# Side-chain substitutions in a minibinder against an Lcl C-terminal domain protein

A tyrosine, sitting right after a cysteine in a loop, was the landmark of this site on an Lcl C-terminal domain-containing protein from Gammaproteobacteria. An 85-residue minibinder faced that loop with its first helix and met a target strand with its second strand. All structures and binding effects here were computed, not measured.

Target sequence: MKLTNKMLILVIAIFANSVYAAPDQICLQGVPLSAPNSRYIMNNNGTVKDIKTGLTWMRCLVGMHWDATENSCTGEPMVNSWQSALMTVKNINSPLSSHYLRQFAGIKHWRLPNIKELQSLQETSCYIPAVNRIAFPNSVKDAYSVAGTVWSATPSMIADEAYIFGLSDGLIFKQGGNAATYSSLLVAE

Starting binder: MKVIYEHTLTAIISLVDKDGKPLDPNALEENVIGVKFIAKLQVREALSELGDGFNLVLKSEKVKRLKDDPDKARVVVTLLGVDID

Backbone model:
Amino acid sequence: MKLTNKMLILVIAIFANSVYAAPDQICLQGVPLSAPNSRYIMNNNGTVKDIKTGLTWMRCLVGMHWDATENSCTGEPMVNSWQSALMTVKNINSPLSSHYLRQFAGIKHWRLPNIKELQSLQETSCYIPAVNRIAFPNSVKDAYSVAGTVWSATPSMIADEAYIFGLSDGLIFKQGGNAATYSSLLVAE
Amino acid sequence: MKVIYEHTLTAIISLVDKDGKPLDPNALEENVIGVKFIAKLQVREALSELGDGFNLVLKSEKVKRLKDDPDKARVVVTLLGVDID
Repeated sequence: MKLTNKMLILVIAIFANSVYAAPDQICLQGVPLSAPNSRYIMNNNGTVKDIKTGLTWMRCLVGMHWDATENSCTGEPMVNSWQSALMTVKNINSPLSSHYLRQFAGIKHWRLPNIKELQSLQETSCYIPAVNRIAFPNSVKDAYSVAGTVWSATPSMIADEAYIFGLSDGLIFKQGGNAATYSSLLVAE
Repeated sequence: MKVIYEHTLTAIISLVDKDGKPLDPNALEENVIGVKFIAKLQVREALSELGDGFNLVLKSEKVKRLKDDPDKARVVVTLLGVDID
């Protein structure tokens, strides 16, 4: 059954001062978290295991580097077209590659997540980011960064189009694989 | 994906700060993401009996300056509730 609710709501937002600070994650108070810290085994090698799904994730976006001293990600994410992101993963998995993520954390086979796996990371009570910020530190540096949006491995029904996931808003969208560049967050079985 | 619900939220946001100066672009984007978050909450309430049995897809996000007040913009967000399989 398809439900359609086209409620028009007019909300006037009054903004604060002109000085912009880096955003802190914004969360509802008094609501259970969907992706609490207890869901993740936080490894000091730059990975996190999600005990709900059994998947292991890189904690940093491709292009960044894990800093075990600060438990953070340094550098800038590498943004790619969809095809280039897939080729980067192929390079990371190549046994003789010089890629800095080759065999990261001793894991030989990394991949782009499918869209369901990305959606499973969503913390539904928060945004900026809409994922666990301890598990995935530095996942959103500013609101205009395409680096805060990641490719999935899931094609849409249109050729050369794939689903993307917004780390800042937790929403799925479709994008032509050569029409934009986004970050990559990698996962392993 | 099978669409099971469609929701549109319209909001008016300011393009200027309290002193009338153009809003920092990052603060503006943060406010747009806030509108999306409100829309997500409205869908989850409308579909609350389904629990976690659906996902949210952004169908469209449109931001357009008002013709009769250039210091404001209309944000129109349409979300789809979908059955992933």

Each mutant was compared with the reference, meaning the best design up to that point, initially the starting binder.

## 1. D17Y

Carrying D17Y, the binder formed a predicted interaction that about matched the reference, so the substitution was not kept. This loop aspartate had no lasting contact, and tyrosine only grazed target N17, S18, V19 and Y20. An aromatic ring generally needs some burial to pay off, and this one probably got too little.

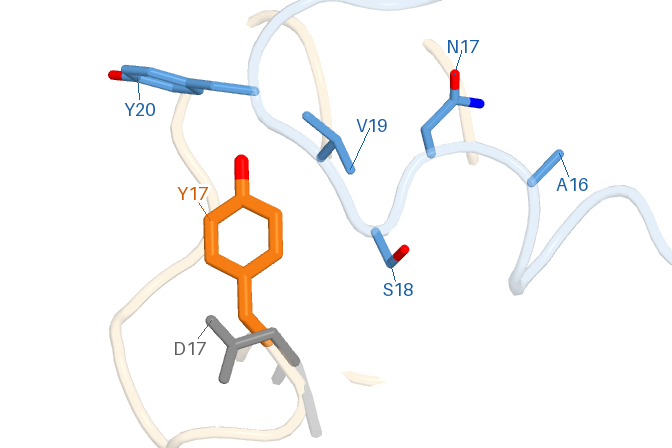
D17Y near target A16 to Y20, with the old side chain in gray, the new one in orange and target residues in blue. These views use one predicted model apiece and draw its polar contacts as dashes; a bond that most other predictions lack is treated as absent in the text.

## 2. L56V

Modelling placed L56V level with the reference, and leucine stayed. On the second strand, leucine had brushed target Q119, L171 and I172, whereas valine rested against L171. The pose shifted, adding a hydrogen bond from binder N26 to the backbone of target Y144 and contact between binder N55 and target I172, with no net benefit.

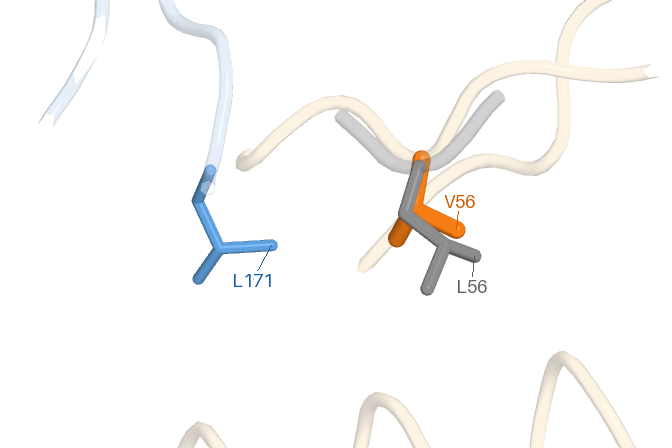
L56V beside target L171.

## 3. F37N

F37N was predicted to be highly detrimental to binding and was dropped. From the first helix, phenylalanine had nestled against target L28, S125, C126 and the landmark Y127. Asparagine reached only Y127, suggesting that a small polar amide could not replace the ring's broad nonpolar surface. A new salt bridge between binder D52 and target K52 did not make up the loss.

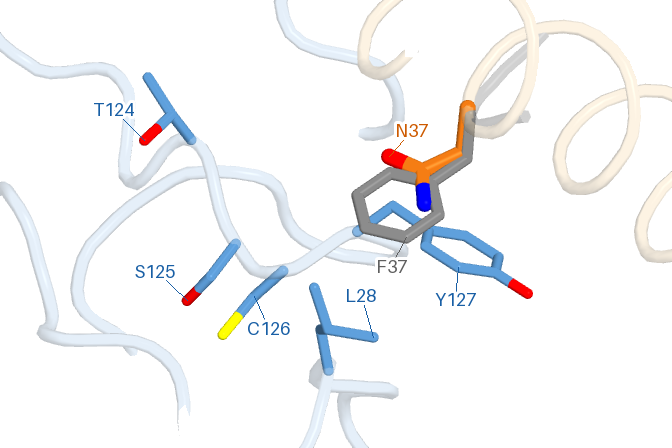
F37N with target L28 and T124 to Y127.

## 4. F37Y

With F37Y, the computed interaction was far weaker than that of the reference, which stood. Tyrosine retained packing with target L28, S125 and Y127 and added hydrogen bonds to the backbone of T124 and S125, but lost C126. Its hydroxyl may have displaced the ring, or cost more to strip of water than those bonds returned.

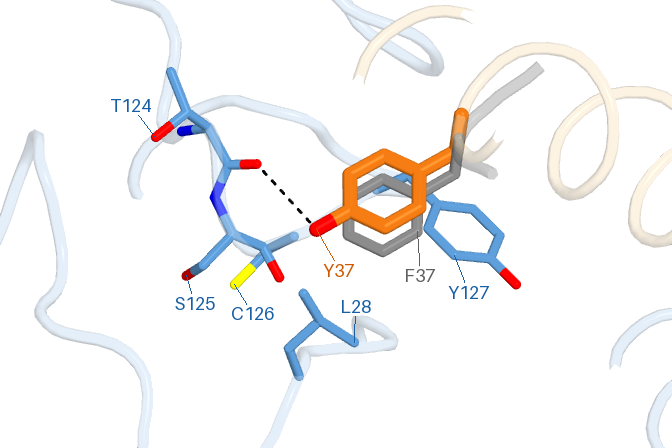
F37Y against target L28 and the loop from T124 to Y127.

## 5. F37I

The prediction put F37I far below the reference, so F37 remained. The mutant had no reliable bound arrangement, leaving no new contacts to compare with the ring's packing on the target loop. Hydrophobicity alone was apparently insufficient: together with asparagine and tyrosine, the branched isoleucine pointed to a need for a flat, wholly nonpolar side chain.

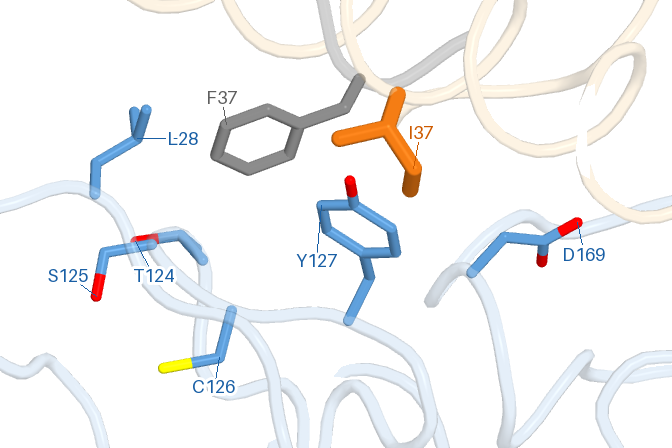
F37I with target L28, T124 to Y127 and D169.

## 6. I84Q

Applied to this binder, I84Q was predicted to be neutral and was not carried forward. Isoleucine in the C-terminal loop had leaned on target K116, which glutamine only skimmed. Hydrogen bonds appeared elsewhere, from binder N26 to the backbone of target A143 and Y144 and from binder N55 to target Q119, perhaps offsetting the lost packing.

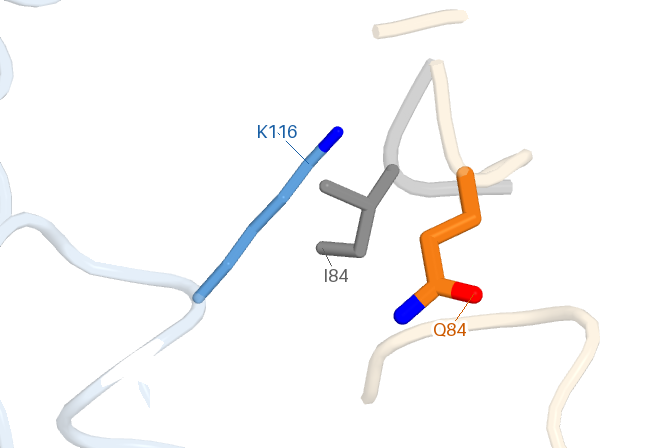
I84Q next to target K116.

## 7. L9M

The L9M mutant was expected to bind about as well as the reference, which was retained. Neither side chain at this first-strand position made a persistent target contact, so exchanging two similar nonpolar residues had little to act on. Binder N26 lost its packing with target Y144 at no evident cost.

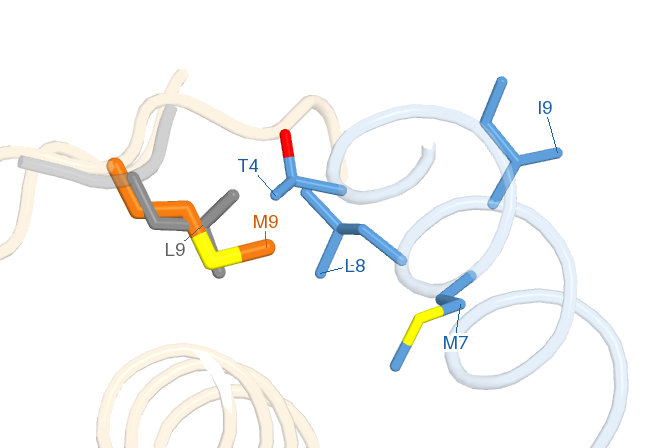
L9M near target T4, M7, L8 and I9.

## 8. L41M

L41M came out level with the reference in the modelling and was set aside. Both leucine and methionine lay against target L28, one helical turn beyond binder F37. This contact seemed less particular about shape, accepting a flexible nonpolar chain in place of a branched one.

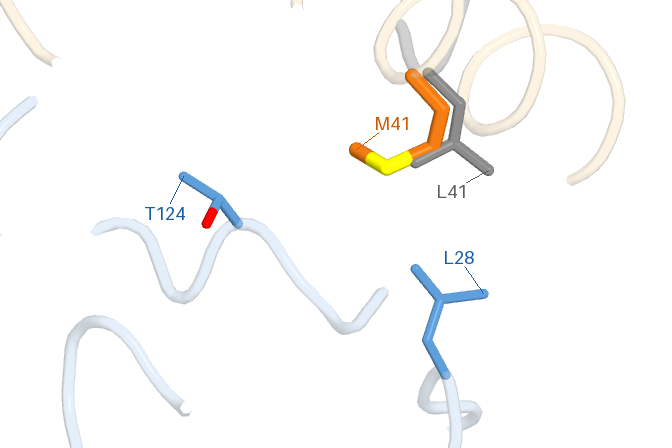
L41M beside target L28 and T124.

## 9. L56Q

L56Q was predicted to harm binding severely and was rejected. Leucine had touched target Q119, L171 and I172 only lightly, yet the glutamine mutant could not be placed on the target with confidence. Those light contacts did not explain so large a loss. Since valine was tolerated, a nonpolar residue may have been needed to support the binder's own strand.

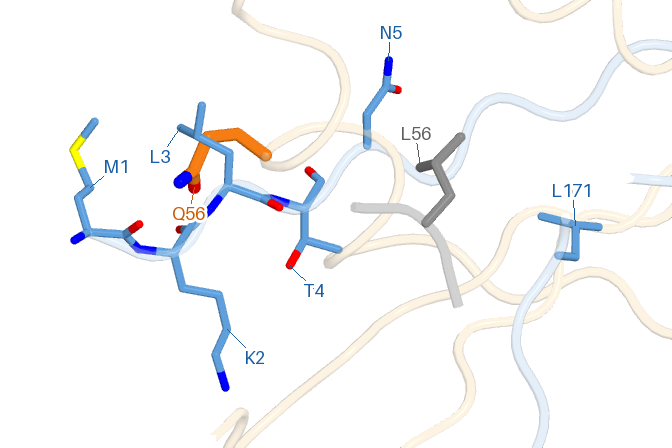
L56Q laid onto the earlier design's pose, with target M1 to N5 and L171.

## 10. K40R

Carrying K40R, the binder formed a far stronger predicted interaction and became the new reference. Lysine on the first helix had hydrogen-bonded to target Q122 and the backbone of D169 while lying against L171. Arginine packed against both Q122 and L171 and bonded to the backbone of target E123, C126 and D169.

Arginine's flat guanidinium group can donate hydrogen bonds in several directions, which probably suited the backbone carbonyls of these two loops. Three contacts also formed elsewhere: a hydrogen bond from binder R44 to target Q122, another from the backbone of binder F54 to target Q119, and a salt bridge from binder D52 to target K52.

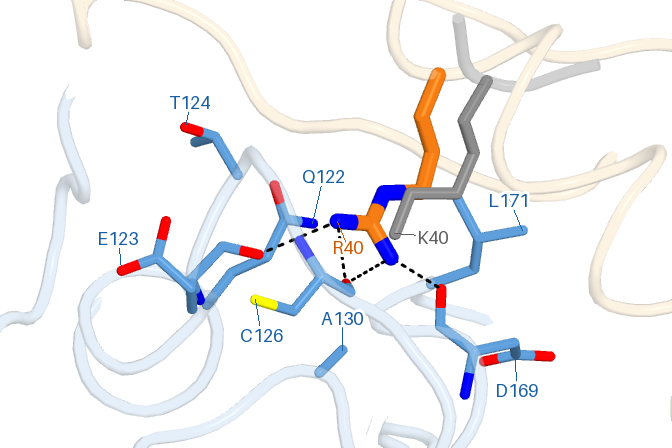
K40R among target Q122, E123, T124, C126, D169 and L171.

## 11. I33K

The calculation ranked I33K below the reference, now carrying R40, and isoleucine stayed. Both residues at this helix position packed against target Y127, I128, S168 and D169, and lysine added hydrogen bonds to S168 and the backbone of A143. The extra contacts did not account for the decline, but partly burying a charge beside the target's tyrosine and isoleucine was a plausible cost.

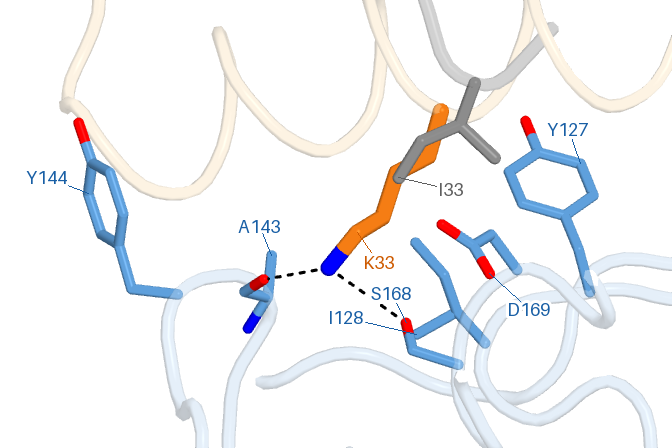
I33K with target Y127, I128, A143, Y144, S168 and D169.

## 12. R40H

In this binder, R40H was predicted to be strongly detrimental, so arginine was kept. Where arginine had linked the backbone of target E123, C126 and D169, histidine yielded no trustworthy model of the complex. Shorter than either lysine or arginine and mostly uncharged, it probably lacked the reach and charge to engage those backbone groups.

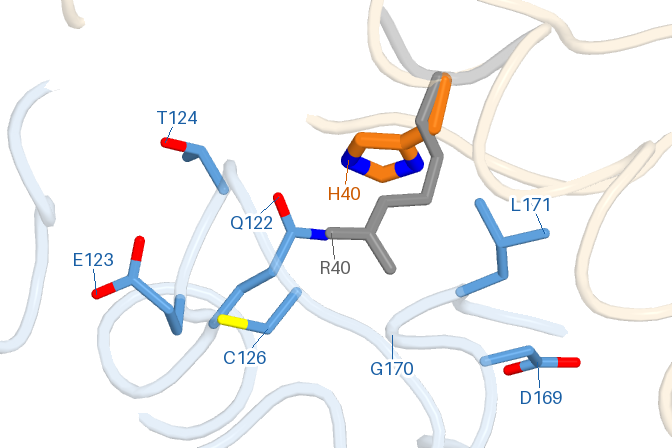
R40H laid onto the earlier design's pose, with target Q122 to T124, C126 and D169 to L171.

## 13. I84F

With I84F, the modelled interaction was stronger than that of the reference, and the substitution was carried forward with K40R. In the R40 background, isoleucine had packed against target I115 and Y163, with its backbone hydrogen-bonded to K116. Phenylalanine packed against all three and also reached target I172.

The larger ring probably covered more of this largely nonpolar patch, something glutamine had not offered in the earlier background. Elsewhere, binder L56 settled onto target L171, while binder F54 lost its backbone hydrogen bond to target Q119 and binder N55 its packing there.

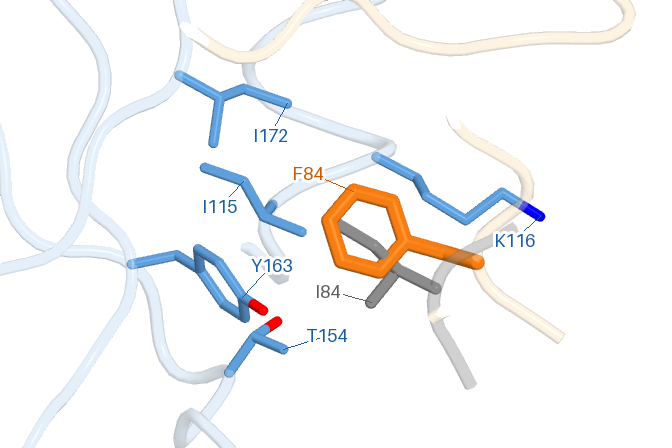
I84F among target I115, K116, T154, Y163 and I172.

## 14. N26K

Modelling put N26K on a par with the reference, so it was not adopted. Early in the first helix, asparagine had contacted target D142 and Y144 and hydrogen-bonded to the backbone of A143. Lysine kept Y144 and formed a salt bridge with D142, but the hydrogen bond disappeared, as did binder E29's contact with target A143. It looked like an even trade.

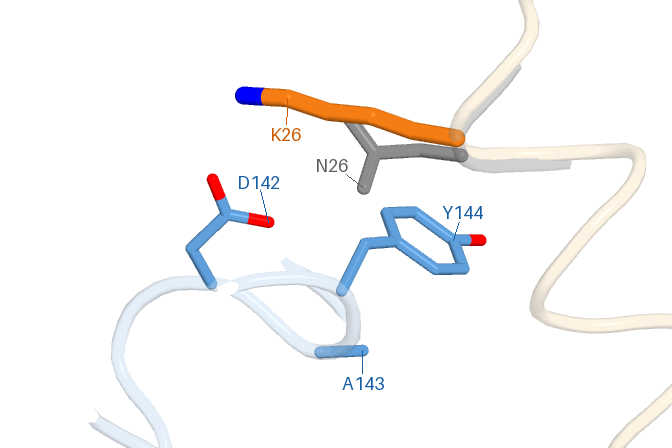
N26K beside target D142, A143 and Y144.

## 15. R44S

R44S was predicted to weaken binding and was discarded. This helix arginine had hydrogen-bonded to target Q122 and rested on T124, while serine, presumably too short, held no stable contact. Binder D52 also lost its salt bridge with target K52, and binder L56 its packing with target L171. New contacts from binder E30 and N55 to target Y20 and Q119, respectively, did not compensate.

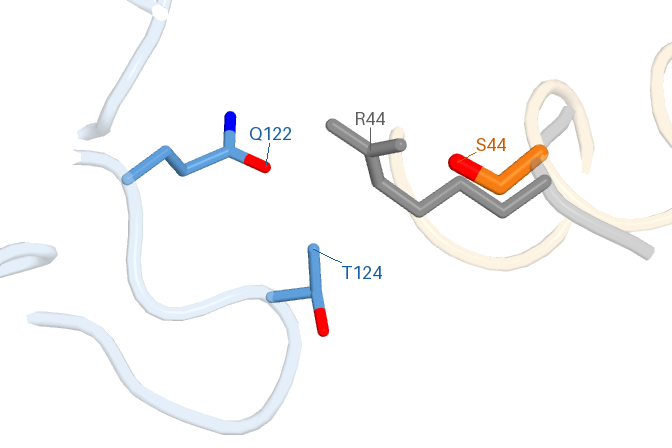
R44S near target Q122 and T124.

## The best design and what the target favored

The best design carried K40R and I84F. Its predicted binding was far better than that of the starting binder, and its interface was modelled with confidence.

Final binder: MKVIYEHTLTAIISLVDKDGKPLDPNALEENVIGVKFIARLQVREALSELGDGFNLVLKSEKVKRLKDDPDKARVVVTLLGVDFD

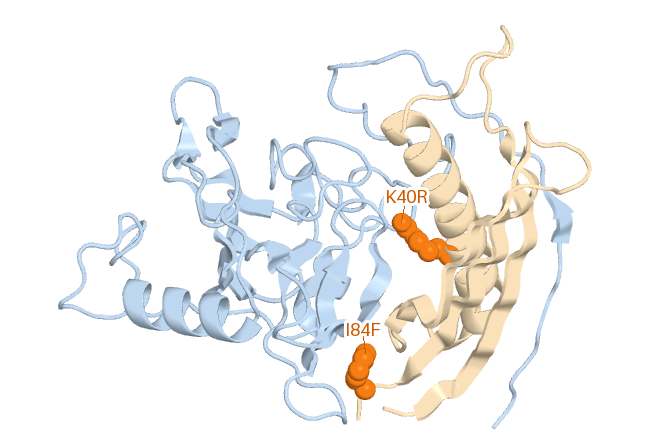
The whole final complex, with the target in pale blue, the binder in pale orange and the side chains changed by K40R and I84F as orange spheres.

The predictions favored a first helix presenting phenylalanine at binder position 37 to target L28 and S125 to Y127, and arginine at 40 to the backbone of the target loops around C126 and D169. On either side, they preferred nonpolar isoleucine at binder position 33 and a long arginine at 44. The second strand paired with target I172 and accepted leucine or valine at 56, while an aromatic ring at binder position 84 suited the patch formed by target I115, K116, Y163 and I172.

The substitutions tried at binder positions 9, 17, 26 and 41 made little predicted difference. The models disfavored replacing F37, even with tyrosine, shortening either arginine, or putting lysine at 33 or glutamine at 56. At positions 33 and 37, they preferred a well-fitted nonpolar side chain to one that made extra hydrogen bonds.